Engineer: A single lysine draws the eye on this target, an ATP-binding cassette domain-containing protein from unclassified Mesorhizobium. It stands on a helix, its positive charge among greasy neighbours. Domains of this family bind and hydrolyse ATP. The target sequence is: MVGRDIADLFKRESRPSGENLLEIKGLTTERITGIDLSVRKGEVLGIAGLMGAGRSELAKAIVGYDRRLGGTVSMNGIPVPPDSPHAAIVAGIGFAPEDRKHEALLMFRSILDNAALCVADRTSSFGLFSRRKALDVVSPLAAKMAIKAPDLDVPVAKLSGGNQQKVVLARWLARQPMLLILDEPTRGIDIGAKADIYRLIEELAAGGIGLILISSEMPELIGLADRVLVMAEGRITAELNRPHIDETSILRHAMPRAALQREGLAP

Engineer: The binder is a nanobody, and the first parent sequence is: EVQLVESGGGLVQAGGSLGLSCSASGLISLILIMGWYRQAPGKQREFVARILNGGNTDYADTVKGRFTISRDNAKNTVYLQMNSLKPEDTAVYYCSSKQLFDPPYWGQGTLVTVSS

Here is the predicted structure of the unmutated complex.
Amino acid sequence: MVGRDIADLFKRESRPSGENLLEIKGLTTERITGIDLSVRKGEVLGIAGLMGAGRSELAKAIVGYDRRLGGTVSMNGIPVPPDSPHAAIVAGIGFAPEDRKHEALLMFRSILDNAALCVADRTSSFGLFSRRKALDVVSPLAAKMAIKAPDLDVPVAKLSGGNQQKVVLARWLARQPMLLILDEPTRGIDIGAKADIYRLIEELAAGGIGLILISSEMPELIGLADRVLVMAEGRITAELNRPHIDETSILRHAMPRAALQREGLAP
Amino acid sequence: EVQLVESGGGLVQAGGSLGLSCSASGLISLILIMGWYRQAPGKQREFVARILNGGNTDYADTVKGRFTISRDNAKNTVYLQMNSLKPEDTAVYYCSSKQLFDPPYWGQGTLVTVSS
């Protein structure tokens, strides 16, 4: 374990107010209902909730993987067409899903192959993959993110969970996103490797990139988020702003109504 | 290693306009912030304008309303449109770039001279 105190890893500075980047009004799918939210440029918006609350479904609806039944998604005031992951990518939205091994990574392919996926149009010549072009795009990012491997030809399956996550992130950063949605980005990652991901989140936000952080780890949300939206049963149940982001408030609004009454936490 | 190359400097009459550009090249990972600074003879380098990856802009009070910064992320290029120029705007203008986890990089500068 790295010798650092976890509280030092969550160094928070007051950020200037930014312009709105993402605006969502009435977003509805089969699993989420009437979602309203916004993300400012350089803001870290946390999404809290219990399993089954709809957090991952919200992310997938924004990026066009799930069918939009209603509402609007806009980036910089420009509507993002529904049901099109390509439209979300063009709008500048990147997405690191919860299950990186099954939803993001080609486990038996190299670091280079995995990191270059979202820039294939820039790394091909006459429809053929160019290793040299892929190296030019990926190598600087891999170096800056300190991906620990002997070289970029190492299969991703051989990497630690922390380095696997860095590969997913490098893939999206290669496209220079305006918004990055991170679904449980530190799940299955040791405390030392988590510090690198936290530092990256802080650096990206300071550089004006908007972030949506979905996490079941309360310390991450409390430490990193500028605001927290709490979800339950496919709906937003609360918005918590600093300095009032705390575990008790998150849990109160995350629990189903019936469970709250059994626990004596609601009238 | 990153290189920044400015262009567009020159001589202009007071009240005129001038456009500067700056392109980043080399081993570019992710450019988070691009900006402009200037240094007049005998003075320290001062902030002029910056633009973040997400499009947020910030300006020195002395140039607000007259200067406009913009960037083209696909070209790794930043632009400074300078309108209503004054003799006090005479300076060497430097481009700056902040990349992920790097200290800032600087260009060689381009001279802007505003004559009365």

Engineer: How does it meet that lysine?

Analyst: The lysine is target K144, and binder D102, in CDR3, forms a salt bridge with it. Nearby, binder F101 packs on target K144, L200 and E203, while binder K98 pairs with target E203. CDR1 lies over target P140, L141 and Q176, and CDR2 runs along target G207 and G208. Numbering is sequential along each chain, not an antibody scheme. Both the structures and the verdicts I give are computed; nobody has measured affinity here.

Engineer: Please excuse the basic question, but what does N to F at position 53 do to affinity for the target?

Analyst: Raises it, by a large predicted margin, so F53 joins the parent sequence. N53, in CDR2, offers only a backbone-to-backbone H-bond with target G207. F53 keeps that and adds packing on target Q176 and I209. The likely reason is the ring's larger nonpolar surface.

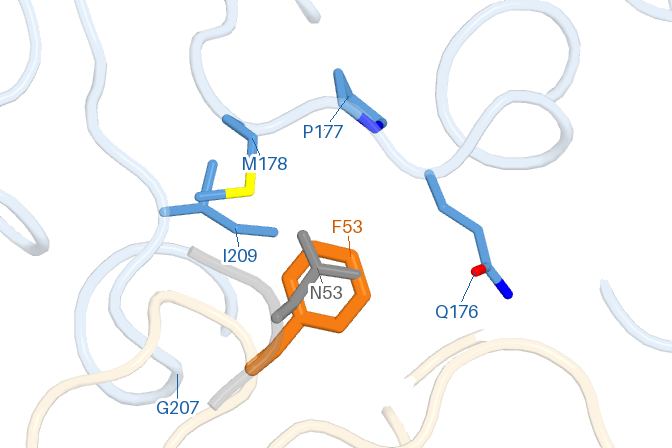
N to F at position 53, with the old side chain gray, the new one orange and target residues blue, including Q176, G207 and I209. These views use one predicted model apiece and draw its polar contacts as dashes; the text follows the consensus of the predictions, so the two can differ.

Engineer: The next design carries two mutations, S to L at position 29 and G to E at position 54. Does the pair strengthen or weaken the complex with the target?

Analyst: Weakens it, in the prediction, so the parent sequence stays. In CDR1, S29 packs on target P140 and L141; L29 shifts to P140 and K144. In CDR2, E54 packs on target L21, K41, M178 and G208, but the backbone H-bond G54 shares with target G207 is gone. Binder F101 also loses its packing on target E203. The two mutations come together, so neither can be blamed alone.

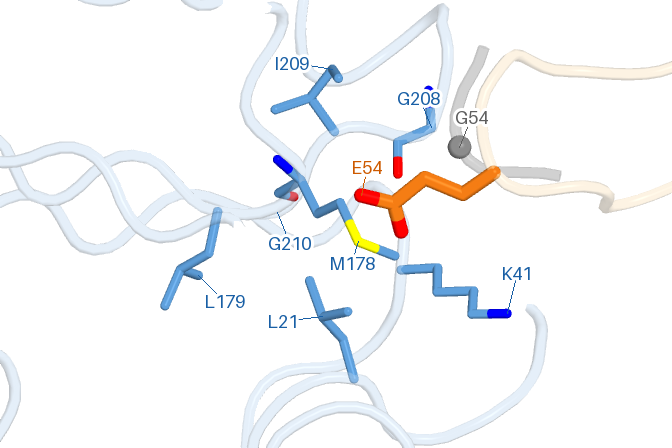
G to E at position 54, near target L21, K41, M178 and G208.

Engineer: Classify the effect of F to H at position 101 on binding to the target as increased, decreased, or unchanged.

Analyst: Decreased, by prediction, and the parent sequence stands. F101, in CDR3, packs across target K144, M145, R199, L200 and E203. H101 gains an H-bond to E203 but loses M145 and L200. I infer that the more polar ring gives up nonpolar contact that the new bond doesn't repay.

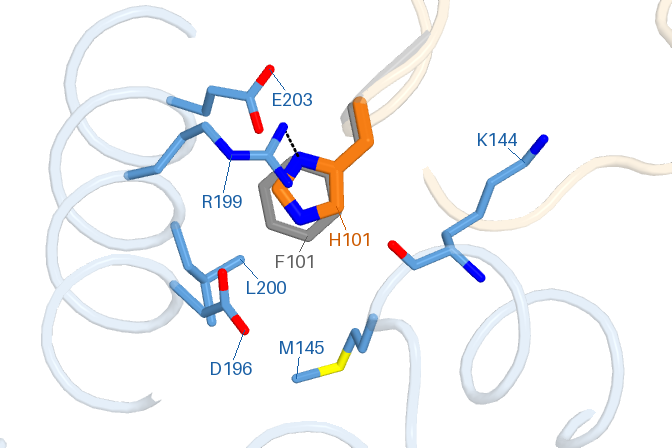
F to H at position 101, near target K144, M145, L200 and E203.

Engineer: I am working through a panel of designs and would really appreciate your view: do S to D at position 29 and L to I at position 30 together make the binder stick better to the target?

Analyst: No, predicted binding stays roughly where it was, and the parent sequence is kept. D29 forms a salt bridge with target K144, as opposite charges can, but gives up S29's packing on P140. I30 still packs on target Q176, as L30 does. The contacts don't show why the new salt bridge brings no gain.

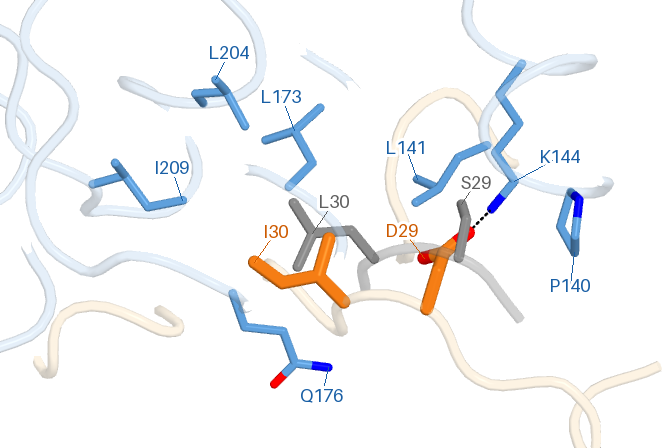
S to D at position 29 and L to I at position 30, near target P140, L141, K144 and Q176.

Engineer: What does T to V at position 57 do to affinity for the target?

Analyst: Leaves it alone, according to the prediction, so T57 remains. This CDR2 residue has at most a fleeting brush with target P16, and V57 has no lasting contact at all. With so little at stake, a neutral result is unsurprising.

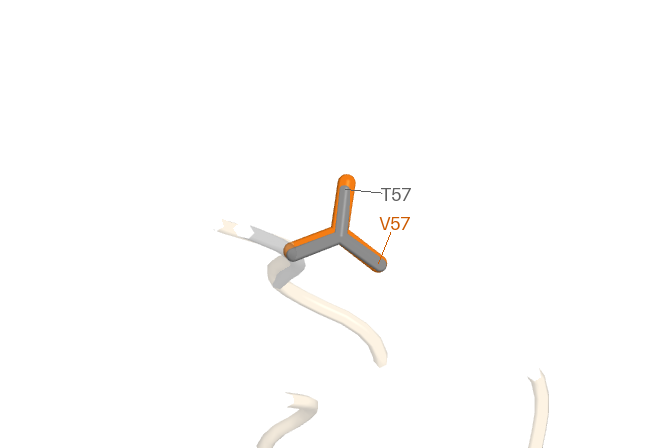
T to V at position 57, where no target residue is close enough to be drawn.

Engineer: Does L to N at position 30 strengthen or weaken the complex with the target?

Analyst: Weakens it, and the predicted loss is large; the parent sequence keeps L30. That CDR1 leucine packs on target Q176, whereas N30 turns to target L141. In CDR2, binder G54 and N56 also lose H-bonds to target G207 and K41. A polar side chain probably suits this spot poorly, since the nonpolar I30 keeps the Q176 contact.

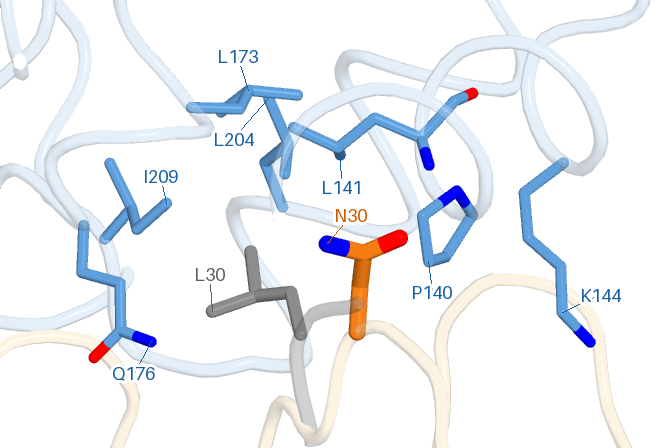
L to N at position 30, near target L141, K144 and Q176.

Engineer: Classify the effect of S to Q at position 29 plus F to W at position 53 on binding to the target as increased, decreased, or unchanged.

Analyst: Increased, in the prediction, and both mutations enter the parent sequence. Q29 keeps the packing on target P140 and L141 and adds a side-chain H-bond to K144 and a backbone one to Q176. W53 keeps F53's contacts, then adds packing on target M178 and a side-chain H-bond to the backbone of P177. Both changes add contacts, but their shares of the gain can't be separated.

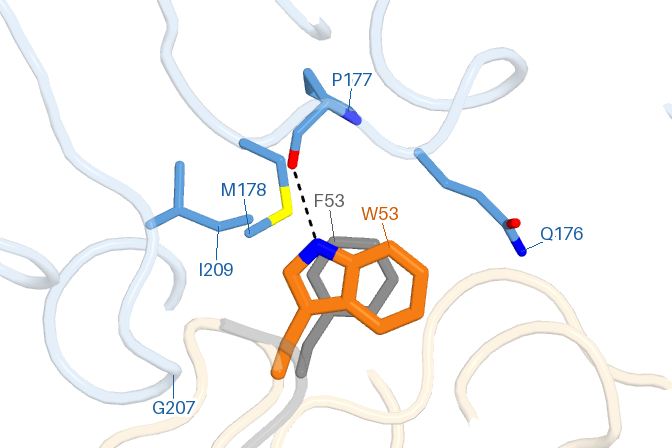
F to W at position 53, near target Q176, P177, M178, G207 and I209.

Engineer: Do L to Y at position 32 and I to L at position 33 make the binder stick better to the target?

Analyst: No, they make predicted binding far worse, and the parent sequence stays. In CDR1, L32 packs on target E203 and G207, and I33 on target L9 and F10. For the double mutant, the model finds no placement it can trust, so there are no new contacts to compare and no way to single out one change.

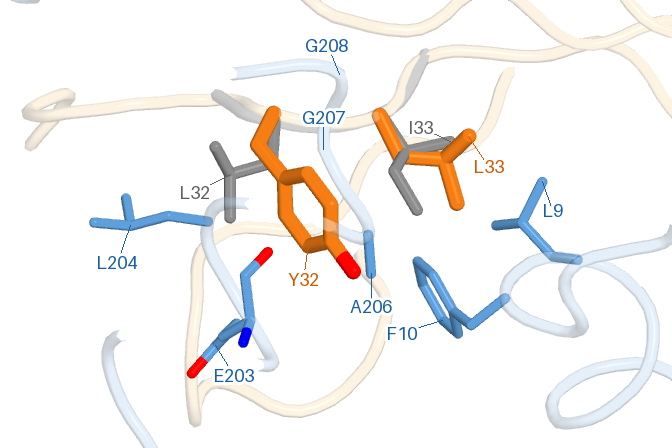
L to Y at position 32 and I to L at position 33, laid onto the earlier design's pose, near target L9, F10, E203 and G207.

Engineer: What does W to L at position 53 do to affinity for the target?

Analyst: Reduces it, with a large predicted drop, so W53 stays. L53 keeps the backbone H-bond with target G207 and the packing on I209, but loses Q176, M178 and the H-bond to P177. Leucine is nonpolar too, so what seems to be missing is the broad aromatic surface.

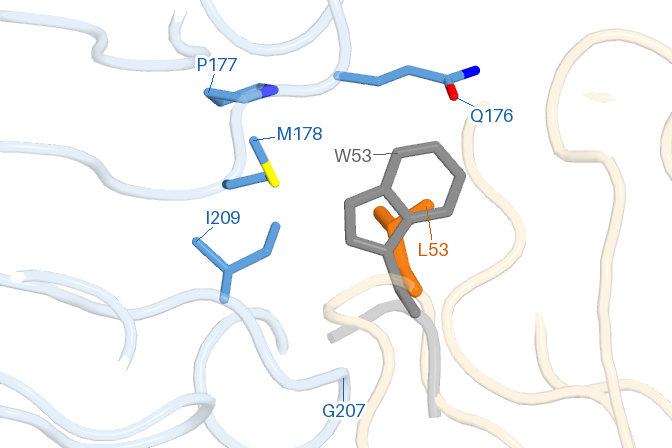
W to L at position 53, near target Q176, P177, M178, G207 and I209.

Engineer: Do L to I at position 32 and N to Y at position 56 strengthen or weaken the complex with the target?

Analyst: They weaken it, by a wide predicted margin, and the parent sequence holds. Y56, in CDR2, gains packing on target K41, N76 and M178 and an H-bond to N76. Yet the whole binder shifts: I32 hardly meets target E203 and G207, and Q29 loses its H-bonds to K144 and Q176. The new tyrosine contacts evidently don't compensate, though which mutation causes the shift is unclear.

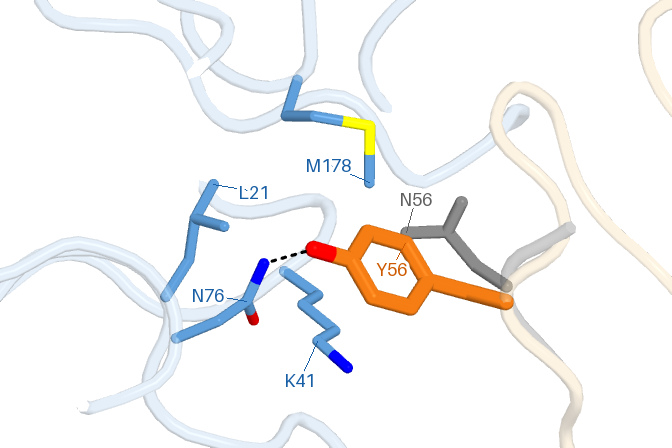
N to Y at position 56, with the old binder laid onto the new pose, near target K41, N76 and M178.

Engineer: Classify the effect of G to K at position 54 with D to I at position 102 on binding to the target as increased, decreased, or unchanged.

Analyst: Decreased, and heavily, in the prediction; neither mutation is kept. No trustworthy placement emerges, so the new contacts are unknown. Charge offers a tentative reason: I102 cannot pair with target K144, and K54 brings a positive charge towards target K41.

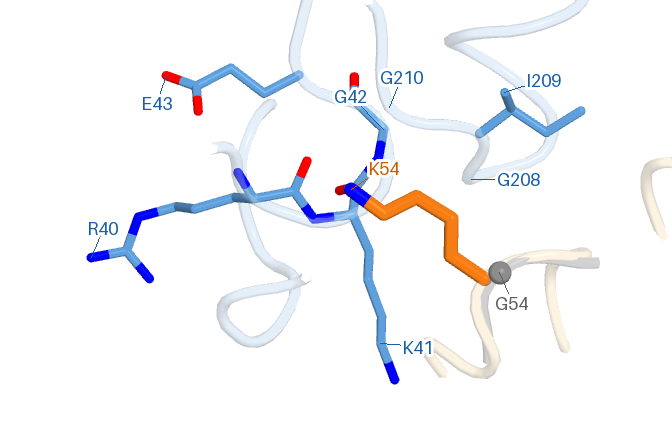
G to K at position 54, laid onto the earlier design's pose, near target K41, G208 and I209.

Engineer: Do I to F at position 33 and G to K at position 35 make the binder stick better to the target?

Analyst: No, predicted binding becomes far worse, and the parent sequence remains. The pose moves, F33 loses I33's packing on target L9 and F10, and K35 finds no stable partner. Q29 again loses its H-bonds to target K144 and Q176. Swapping the smallest residue for a long, charged one may be disruptive, but the pair leaves that unproven.

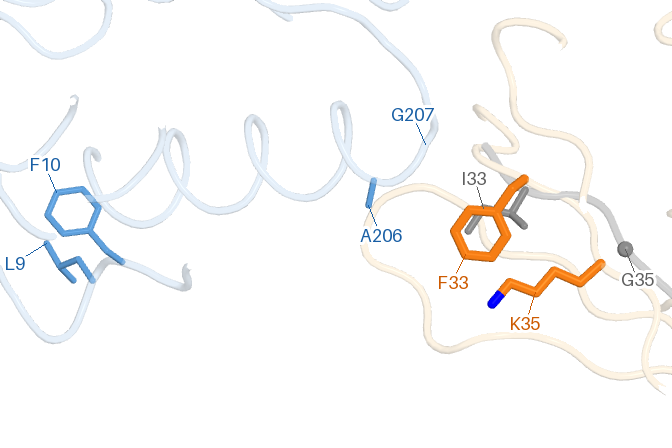
I to F at position 33 and G to K at position 35, near target L9, F10, A206 and G207.

Engineer: What do R to M at position 50 and D to G at position 102 do to affinity for the target?

Analyst: They reduce it, by a large predicted amount, so the parent sequence is unchanged. R50, in CDR2, forms a salt bridge with target E13 and H-bonds to the backbone of D8, L9 and K11; D102 pairs with target K144. Neither replacement carries a charge, which probably matters, but the model gives no dependable pose to confirm it.

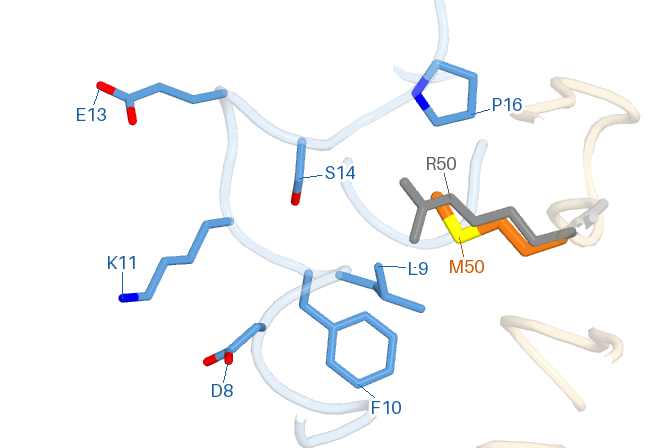
R to M at position 50, near target D8, L9, K11 and E13.

Engineer: Do L to D at position 52 and G to N at position 54 strengthen or weaken the complex with the target?

Analyst: They strengthen it, in the prediction, and both enter the parent sequence. D52 packs on target G207 and G208 just as L52 does. N54 packs on target L21, K41, M178 and G208, and its side chain H-bonds to the backbone of M178 and G208. Those bonds may outweigh the lost backbone link to G207, though the mutations aren't tested apart.

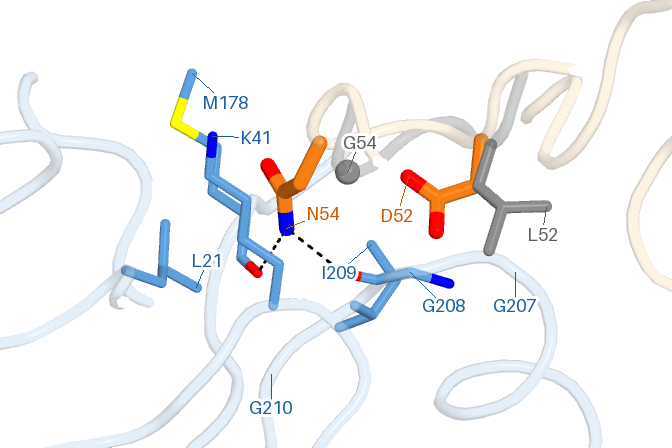
G to N at position 54 and L to D at position 52, near target L21, K41, M178, G207 and G208.

Engineer: Classify the effect of F to N at position 101 on binding to the target as increased, decreased, or unchanged.

Analyst: Decreased, by prediction, so F101 stays. N101 H-bonds to the backbone of target K144 but loses the packing on K144, M145 and L200. As with H101, a new polar contact seems a poor trade for nonpolar surface.

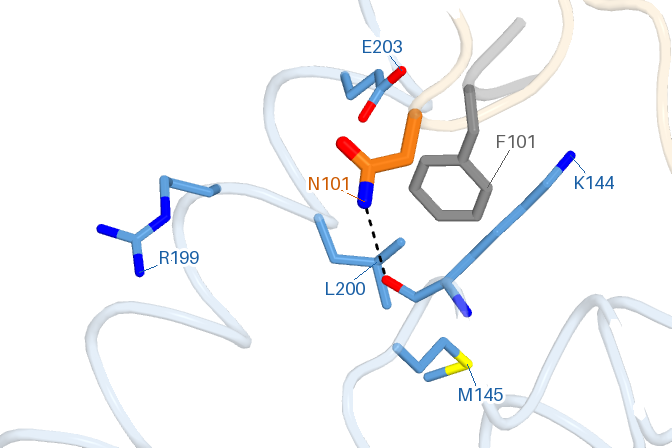
F to N at position 101, near target K144, M145, L200 and E203.

Engineer: Which design is the overall best?

Analyst: The current parent sequence, with Q29, D52, W53 and N54. It is predicted to bind far better than the starting nanobody: EVQLVESGGGLVQAGGSLGLSCSASGLIQLILIMGWYRQAPGKQREFVARIDWNGNTDYADTVKGRFTISRDNAKNTVYLQMNSLKPEDTAVYYCSSKQLFDPPYWGQGTLVTVSS

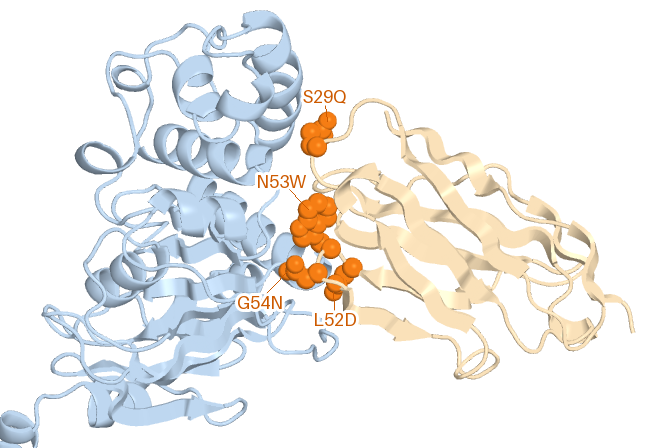
The whole final complex, with the target pale blue, the binder pale orange and the side chains that differ from the start as orange spheres.

Engineer: So what does this target want from a binder?

Analyst: The predictions favor a broad aromatic at binder position 53, over target Q176 and I209; asparagine and leucine both fare much worse there than an aromatic. They favor phenylalanine at 101, against target K144, M145 and L200, over histidine or asparagine. Position 30 wants a nonpolar side chain facing target Q176, and asparagine is best avoided.

Other lessons are less certain, because mutations came in pairs. Q29 and N54, which H-bond to the target, appear only in improved pairs, while L29 and E54 appear together in a weaker one. Keeping D102 opposite target K144 and R50 opposite target E13 looks prudent, as does leaving L32, I33 and G35 alone. Position 57 appears free to vary, at least to valine.